User: The target is the iron-sulfur cluster assembly protein CyaY from Shewanella putrefaciens.

Target sequence: MAMTDTEFHQLADDMFQAIESAIETAIDEQDADVDIDASGNVLQLEFVDGSKIVINKQEPLHEIWVATRFGGYHFGFVEGKWLDGRNGGEFMPFVQDSILRQGGIKLSF

Starting nanobody, numbered sequentially along the chain: QLQLVESGGGLVQAGGSMRLSCAASRNIDYDPVGWHRQAPGKQRELVAKIFADATLLADSVKGRFTISRDNTKNTVYLQMNSLKVEDTAVYYCAAQDLIKDEYYWGQGTQVTVSS

The two are predicted to dock like this:
């Protein structure tokens, strides 16, 4: 029920690692043209047109926050899923769709 | 490297309104920006945060405060309505440089709400 900071980081890191791996695969296998800059708390993707997707951990909130060229989004961990509090959408399908729409890259998880 | 300058603070009567501005020295479109406040003898607390157009407000100010941004001016605003004496504090703007994992703070602006 209550999430610790350690649990938050572990759960969020699983998501970040899956996205990083999928991007690396797309670069290697599909010649996807995207620049990725990662640290422990942020993933930044830069596409050919110079636009970005920025995904970051907000530890005090236990949320993952995302900026795309279409807007800002934030996701909390609820009942085993990362969900957008406004519309109930799941984080990974949202990221997959956002990267496809903004960067033309189809990720596989 | 990132400079933040707050403005708009001052003295206001309870029930009144005030708008704070936080001007950044560079583009902050992809930086989370928050307003924090610290009353005498209390710990600094988050009041509002904005990232792109996603926003969050502390429970104590929901319905009274609004956070917004103007990207053409690299400026984030805090609109404070229905002010109460307990809103009296120094208000700080903070921006998070996500890549460097660093926080940049303004010098703060005093807001004093008199009854």
């Amino acid at each position: 029920m209550a999430m610790t900071d350690t649990e938050f980081h572990q759960l969020a890191d699983d998501m970040f690692q899956a996205i990083e791996s999928a991007i690396e695969t797309a670069i290697d296998e599909q010649d996807a043209d995207v620049d990725i800059d990662a640290s422990g708390n942020v993933l930044q993707l830069e596409f050919v047109d110079g636009s970005k997707i920025v995904i970051n951990k907000q530890e005090p909130l236990h949320e993952i926050w995302v900026a795309t060229r279409f807007g800002g989004y934030h996701f909390g961990f609820v009942e085993g899923k990362w969900l957008d509090g406004r519309n109930g959408g799941e984080f990974m399908p949202f990221v997959q769709d956002s990267i496809l729409r903004q960067g033309g890259i189809k990720l596989s998880f | 490297q990132l400079q933040l300058v707050e403005s708009g603070g001052g003295l206001v009567q309870a029930g009144g309104s005030m708008r704070l501005s936080c001007a950044a020295s560079r583009n902050i479109d992809y930086d989370p920006v928050g307003w924090h406040r610290q009353a005498p003898g209390k710990q600094r607390e988050l009041v509002a945060k904005i990232f792109a157009d996603a926003t969050l407000l502390a429970d104590s100010v929901k319905g009274r405060f609004t956070i917004s941004r103007d990207n053409t001016k690299n400026t984030v605003y805090l609109q404070m309505n229905s002010l109460k004496v307990e809103d009296t504090a120094v208000y700080y703007c903070a921006a998070q440089d996500l890549i460097k994992d660093e926080y940049y703070w303004g010098q703060g602006t005093q807001v004093t709400v008199s009854s």

Advisor: All structures and binding changes here are computed predictions, not laboratory measurements.

User: What does F51L do in the binder's CDR2?

Advisor: It is predicted to boost binding and becomes the baseline. Phe51 rests against target Val54, Trp65, Val66 and Ala67. Leucine keeps only Trp65 and Ala67, while binder Ala54 gains contact with target Tyr73. The smaller hydrophobic side chain may let the loop settle better against these strands.

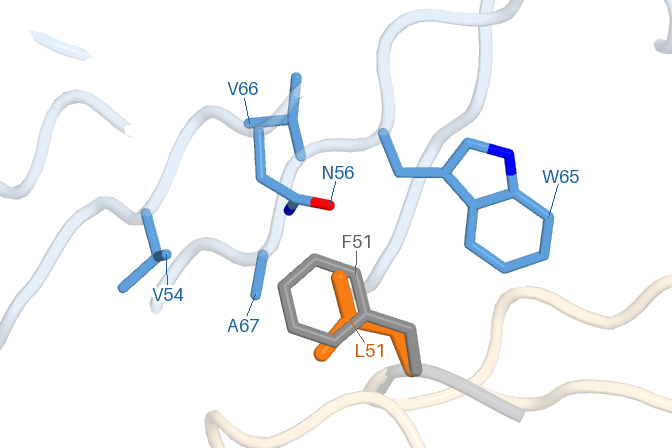
F51L near target Val54, Trp65 and Ala67, with the old side chain gray, the new one orange and target residues blue. These views use one predicted model apiece and draw its polar contacts as dashes; the description keeps to bonds found in a majority of the models.

User: What about L56Y+D101N?

Advisor: Predicted affinity increases, and both edits carry forward. In CDR2, Tyr56 covers target Leu61 and Trp65 as leucine does, but offers an aromatic face. In CDR3, Asn101 turns a glancing contact with target Asn41 into a hydrogen bond. Either edit could account for the gain.

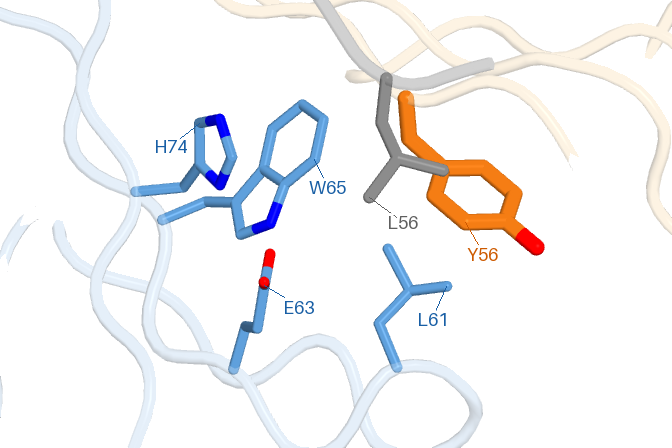
L56Y beside target Leu61, Glu63, Trp65 and His74.

User: How does Q96V+I99R fare in CDR3?

Advisor: It comes out far behind in the prediction, so the baseline stays. There, binder Gln96 hydrogen-bonds to target Gln58, and binder Ile99 lies against target Asp37 and Gln44. Valine cannot make that bond, and arginine adds length and charge, but the edited binder cannot be placed reliably, leaving the cause uncertain.

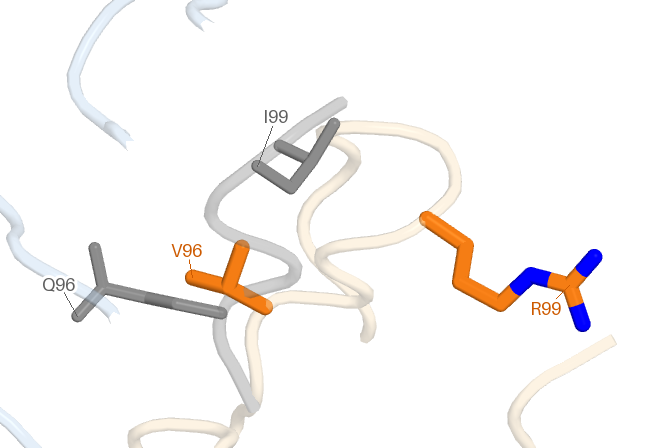
Q96V+I99R, with the previous binder superimposed on the new pose.

User: And A54D+L57Y+Q96F+K100T?

Advisor: This design is predicted to bind much more weakly and is dropped. Its placement is too uncertain to read new contacts. It puts a charge where binder Ala54 meets target Trp65, Gly72 and Tyr73, and removes the binder's Gln96 amide; either might hurt. Binder Leu57 and Lys100 have no consistent target contacts to lose.

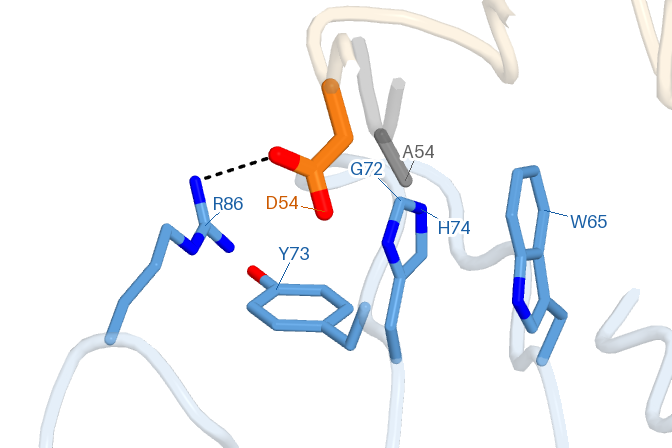
A54D among target Trp65, Gly72, Tyr73, His74 and Arg86.

User: What happens with I99W alone?

Advisor: It comes out slightly ahead in the prediction and becomes the baseline. Tryptophan keeps isoleucine's contacts with target Asp37 and Gln44 and extends to Ala38, Ser39 and Val42. Its broad ring covers more of these strands, which may explain the small gain.

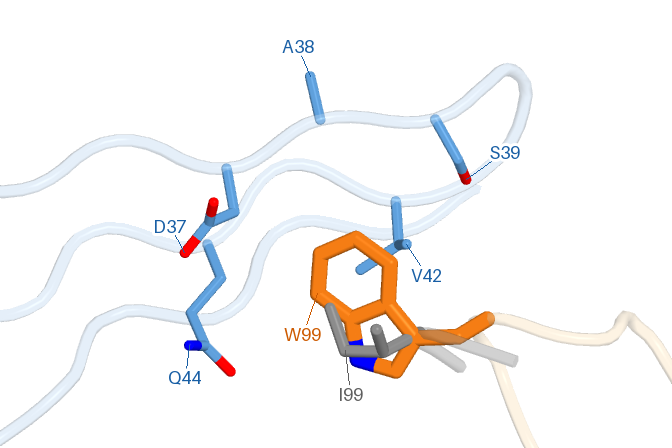
I99W with target Asp37, Ala38, Ser39, Val42 and Gln44.

User: What does A54K+W99Y do?

Advisor: Predicted affinity decreases sharply, and neither edit is kept. No dependable binding arrangement emerges. A long, charged lysine may not fit alanine's place beside target Trp65, Gly72 and Tyr73, and tyrosine offers less surface than tryptophan, but their effects cannot be separated.

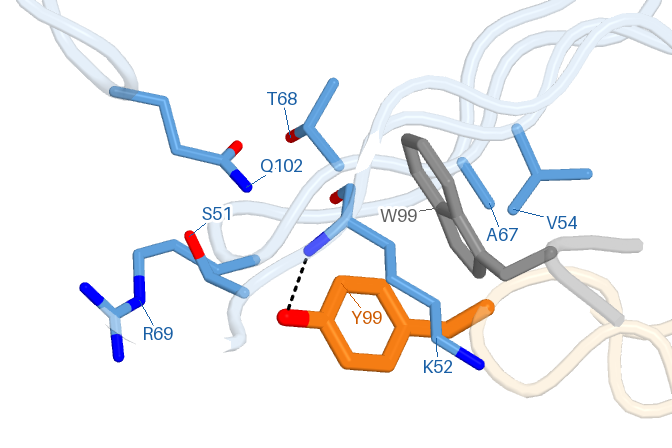
W99Y near target Lys52, Val54, Ala67 and Arg69, with the previous binder overlaid on the new pose.

User: How about D31T+A54S+T55P+W99I?

Advisor: This design is predicted to bind slightly more tightly, and all four edits enter the baseline. Binder Ser54 gives up alanine's contacts with target Trp65 and Tyr73, keeps Gly72, and hydrogen-bonds to His74 through both its backbone and its hydroxyl. The restored Ile99 covers less than tryptophan, meeting target Asp37 and Val42. Binder Pro55 only grazes target His74, and position 31 in CDR1 has no lasting contact before or after. The serine's bonds are a plausible benefit, though no edit is isolated.

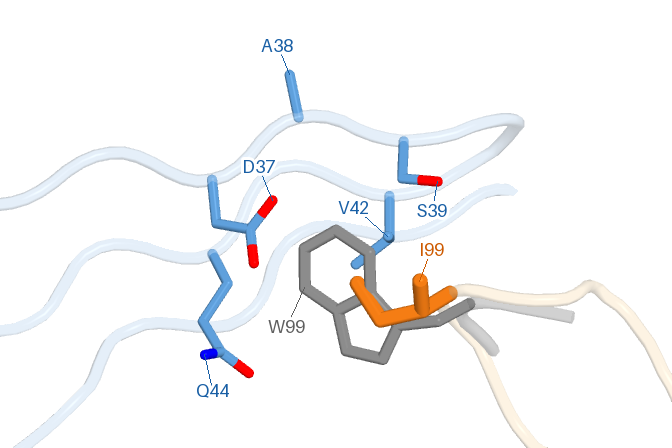
W99I alongside target Asp37, Ser39, Val42 and Gln44.

User: What is the effect of P32L in CDR1?

Advisor: It is predicted to diminish binding, so proline stays. Pro32 only brushes target Asn56 and Gln58, whereas leucine presses against Gln58 and Trp65. Some CDR2 contacts appear, but binder Ser54 loses its packing and hydrogen bonds with target His74. The extra bulk may shift the neighboring loop.

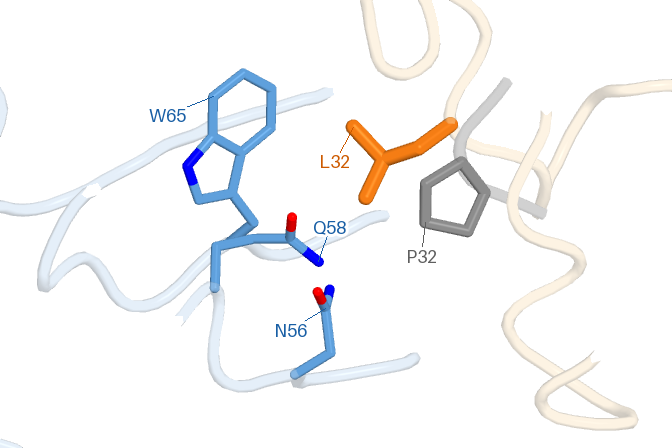
P32L next to target Asn56, Gln58 and Trp65.

User: And S54D by itself?

Advisor: Predicted affinity decreases greatly, and serine is retained. The contacts do not explain this: aspartate still meets target Gly72 and hydrogen-bonds to His74, while adding bonds to the backbone of Tyr73 and His74 and a salt bridge with Arg86. Stripping water from the charged group may cost more than these interactions repay.

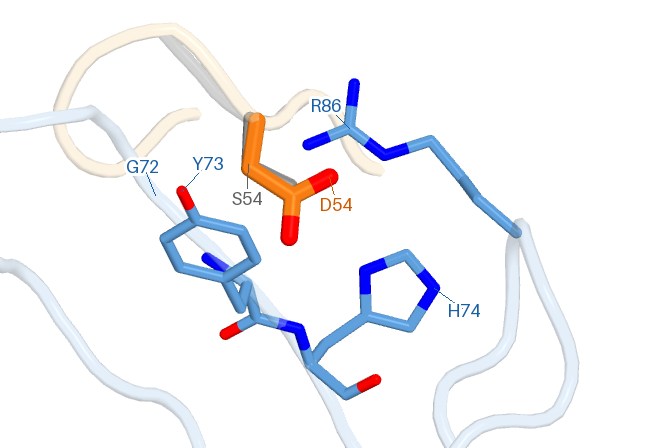
S54D beside target Gly72, Tyr73, His74 and Arg86.

User: What about S54D+Q96L?

Advisor: The pair falls far behind the baseline in the prediction and is discarded. There is no trustworthy pose to inspect. Leucine cannot reproduce the hydrogen bond from binder Gln96 to target Gln58, but S54D alone already causes a large predicted loss, so leucine's share is unknown.

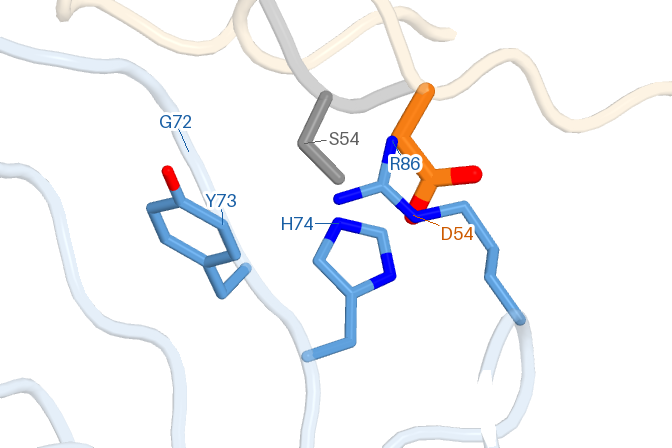
S54D in the paired design, with target Gly72, Tyr73, His74 and Arg86.

User: How does Y30D+L51I+Y56W+N101Y compare?

Advisor: It is predicted to bind far more weakly, leaving the baseline unchanged. Binder Tyr30 normally lies across target Lys52, Val54 and Ala67 and hydrogen-bonds to the Lys52 backbone. A short, charged aspartate seems poorly suited to that largely nonpolar surface. The other edits reshape side chains at target Trp65 and near Asn41. With the new pose unresolved, none can be singled out.

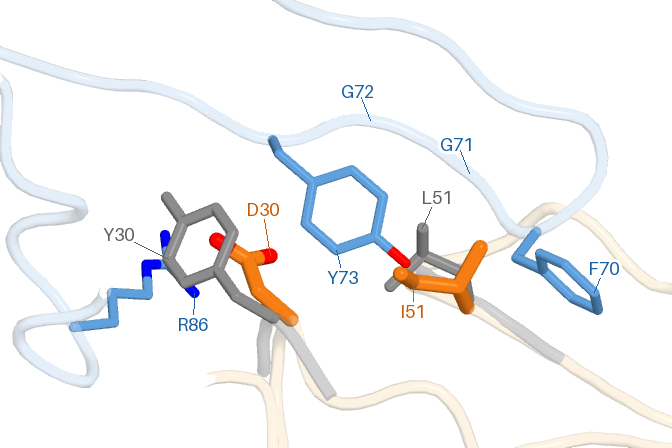
Y30D+L51I near target Phe70, Gly71, Tyr73 and Arg86, with the previous binder superimposed on the new pose.

User: What does P32S do?

Advisor: It comes out behind in the prediction and is not kept. Serine trades proline's faint contacts with target Asn56 and Gln58 for one with Trp65. Binder Leu98 loses target Val42 but gains a hydrogen bond to Asn56, and binder Asp53 gains a salt bridge with target Arg86. Since both leucine and serine lower predicted affinity, proline's rigid backbone may matter more than its contacts.

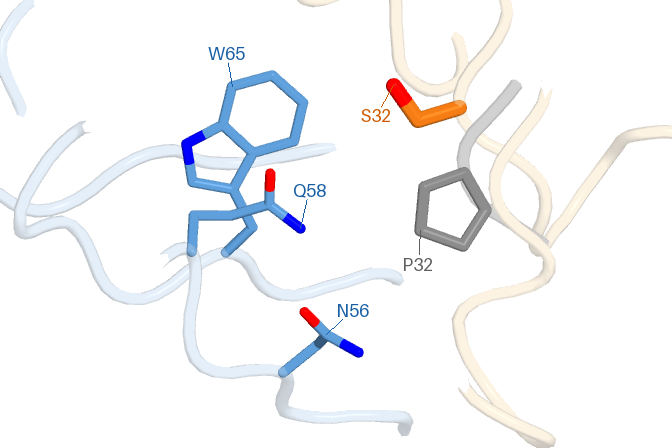
P32S near target Asn56, Gln58 and Trp65.

User: And Q96L+K100T?

Advisor: These edits are predicted to diminish binding greatly, so the baseline holds. Binder Leu96 loses glutamine's hydrogen bond to target Gln58 and merely skims Val42. Binder Leu98 moves from target Val42 and Asn56 to Val54, and binder Ser54 loses its side-chain bond to target His74. Position 100 makes no stable contact either way, so Q96L is the likelier cause, though it is not isolated.

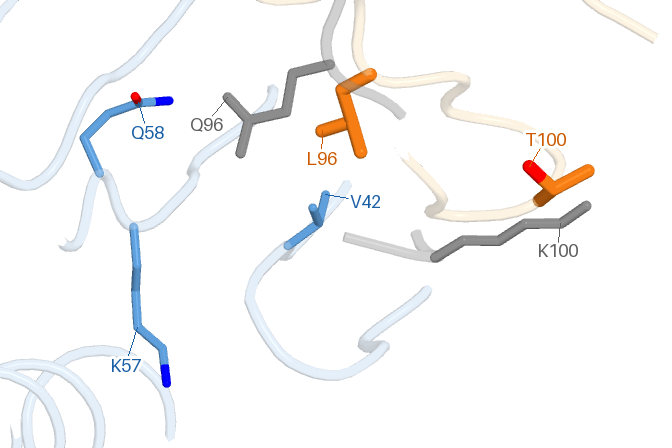
Q96L+K100T with target Val42, Lys57 and Gln58.

User: What happens with Y30W+K49L+L51M+P55Y?

Advisor: Predicted affinity decreases steeply, and the design is set aside. Packing broadens: binder Trp30 adds target Thr68, binder Met51 adds target Val54, Asn56 and Val66, and binder Tyr55 lightly touches target Trp65 and His74. However, the binder loses hydrogen bonds from Tyr30 to the target's Lys52 backbone, from Lys49 to target Gln58, and from its Ser54 backbone to target His74. Extra nonpolar contact apparently does not replace them, though each edit's part is unknown.

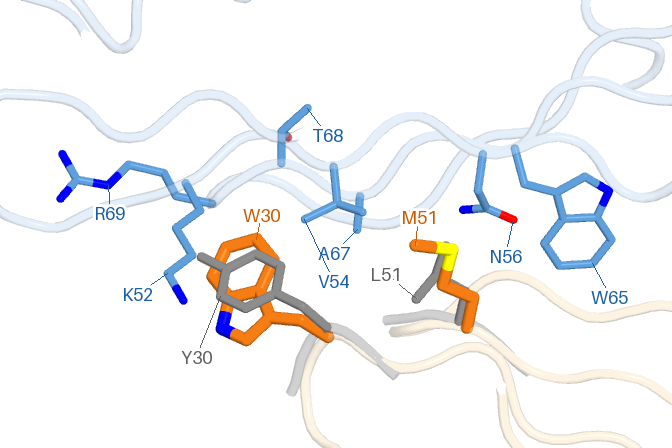
Y30W+L51M among target Lys52, Val54, Trp65, Ala67 and Thr68.

User: Which design is best overall?

Advisor: The one carrying D31T+F51L+A54S+T55P+L56Y+D101N, which is predicted to bind far more tightly than the starting nanobody, with a confidently modelled interface.

Final sequence: QLQLVESGGGLVQAGGSMRLSCAASRNIDYTPVGWHRQAPGKQRELVAKILADSPYLADSVKGRFTISRDNTKNTVYLQMNSLKVEDTAVYYCAAQDLIKNEYYWGQGTQVTVSS

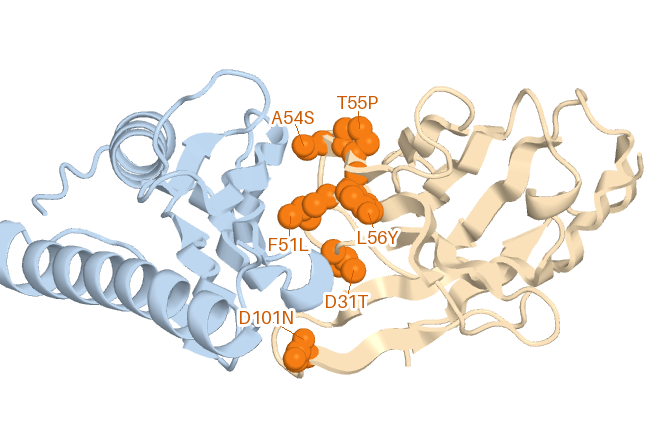
The whole final complex, with the target pale blue, the binder pale orange and side chains that differ from the start as orange spheres.

User: What does this target want from a binder?

Advisor: The predictions favor hydrophobic cover over the target's strands, held by specific hydrogen bonds. Binder Tyr30 covers target Lys52, Val54 and Ala67, while binder Leu51 and Tyr56 flank target Trp65, with leucine preferred to phenylalanine at 51. Binder Leu98 and Ile99 meet target Val42, and tryptophan also suits position 99.

The favored polar contacts run from binder Lys49 and Gln96 to target Gln58, from binder Tyr30 and Asp53 to the target backbone, and from a small, neutral serine at binder position 54 to target His74.

The predictions argue most directly against aspartate at 54 and against replacing binder Pro32. Less certainly, because the edits come in groups, they disfavor lysine at 54 and the loss of binder Tyr30, Lys49 or Gln96. Overall, they favor preserving these hydrogen bonds over adding contacts at their expense.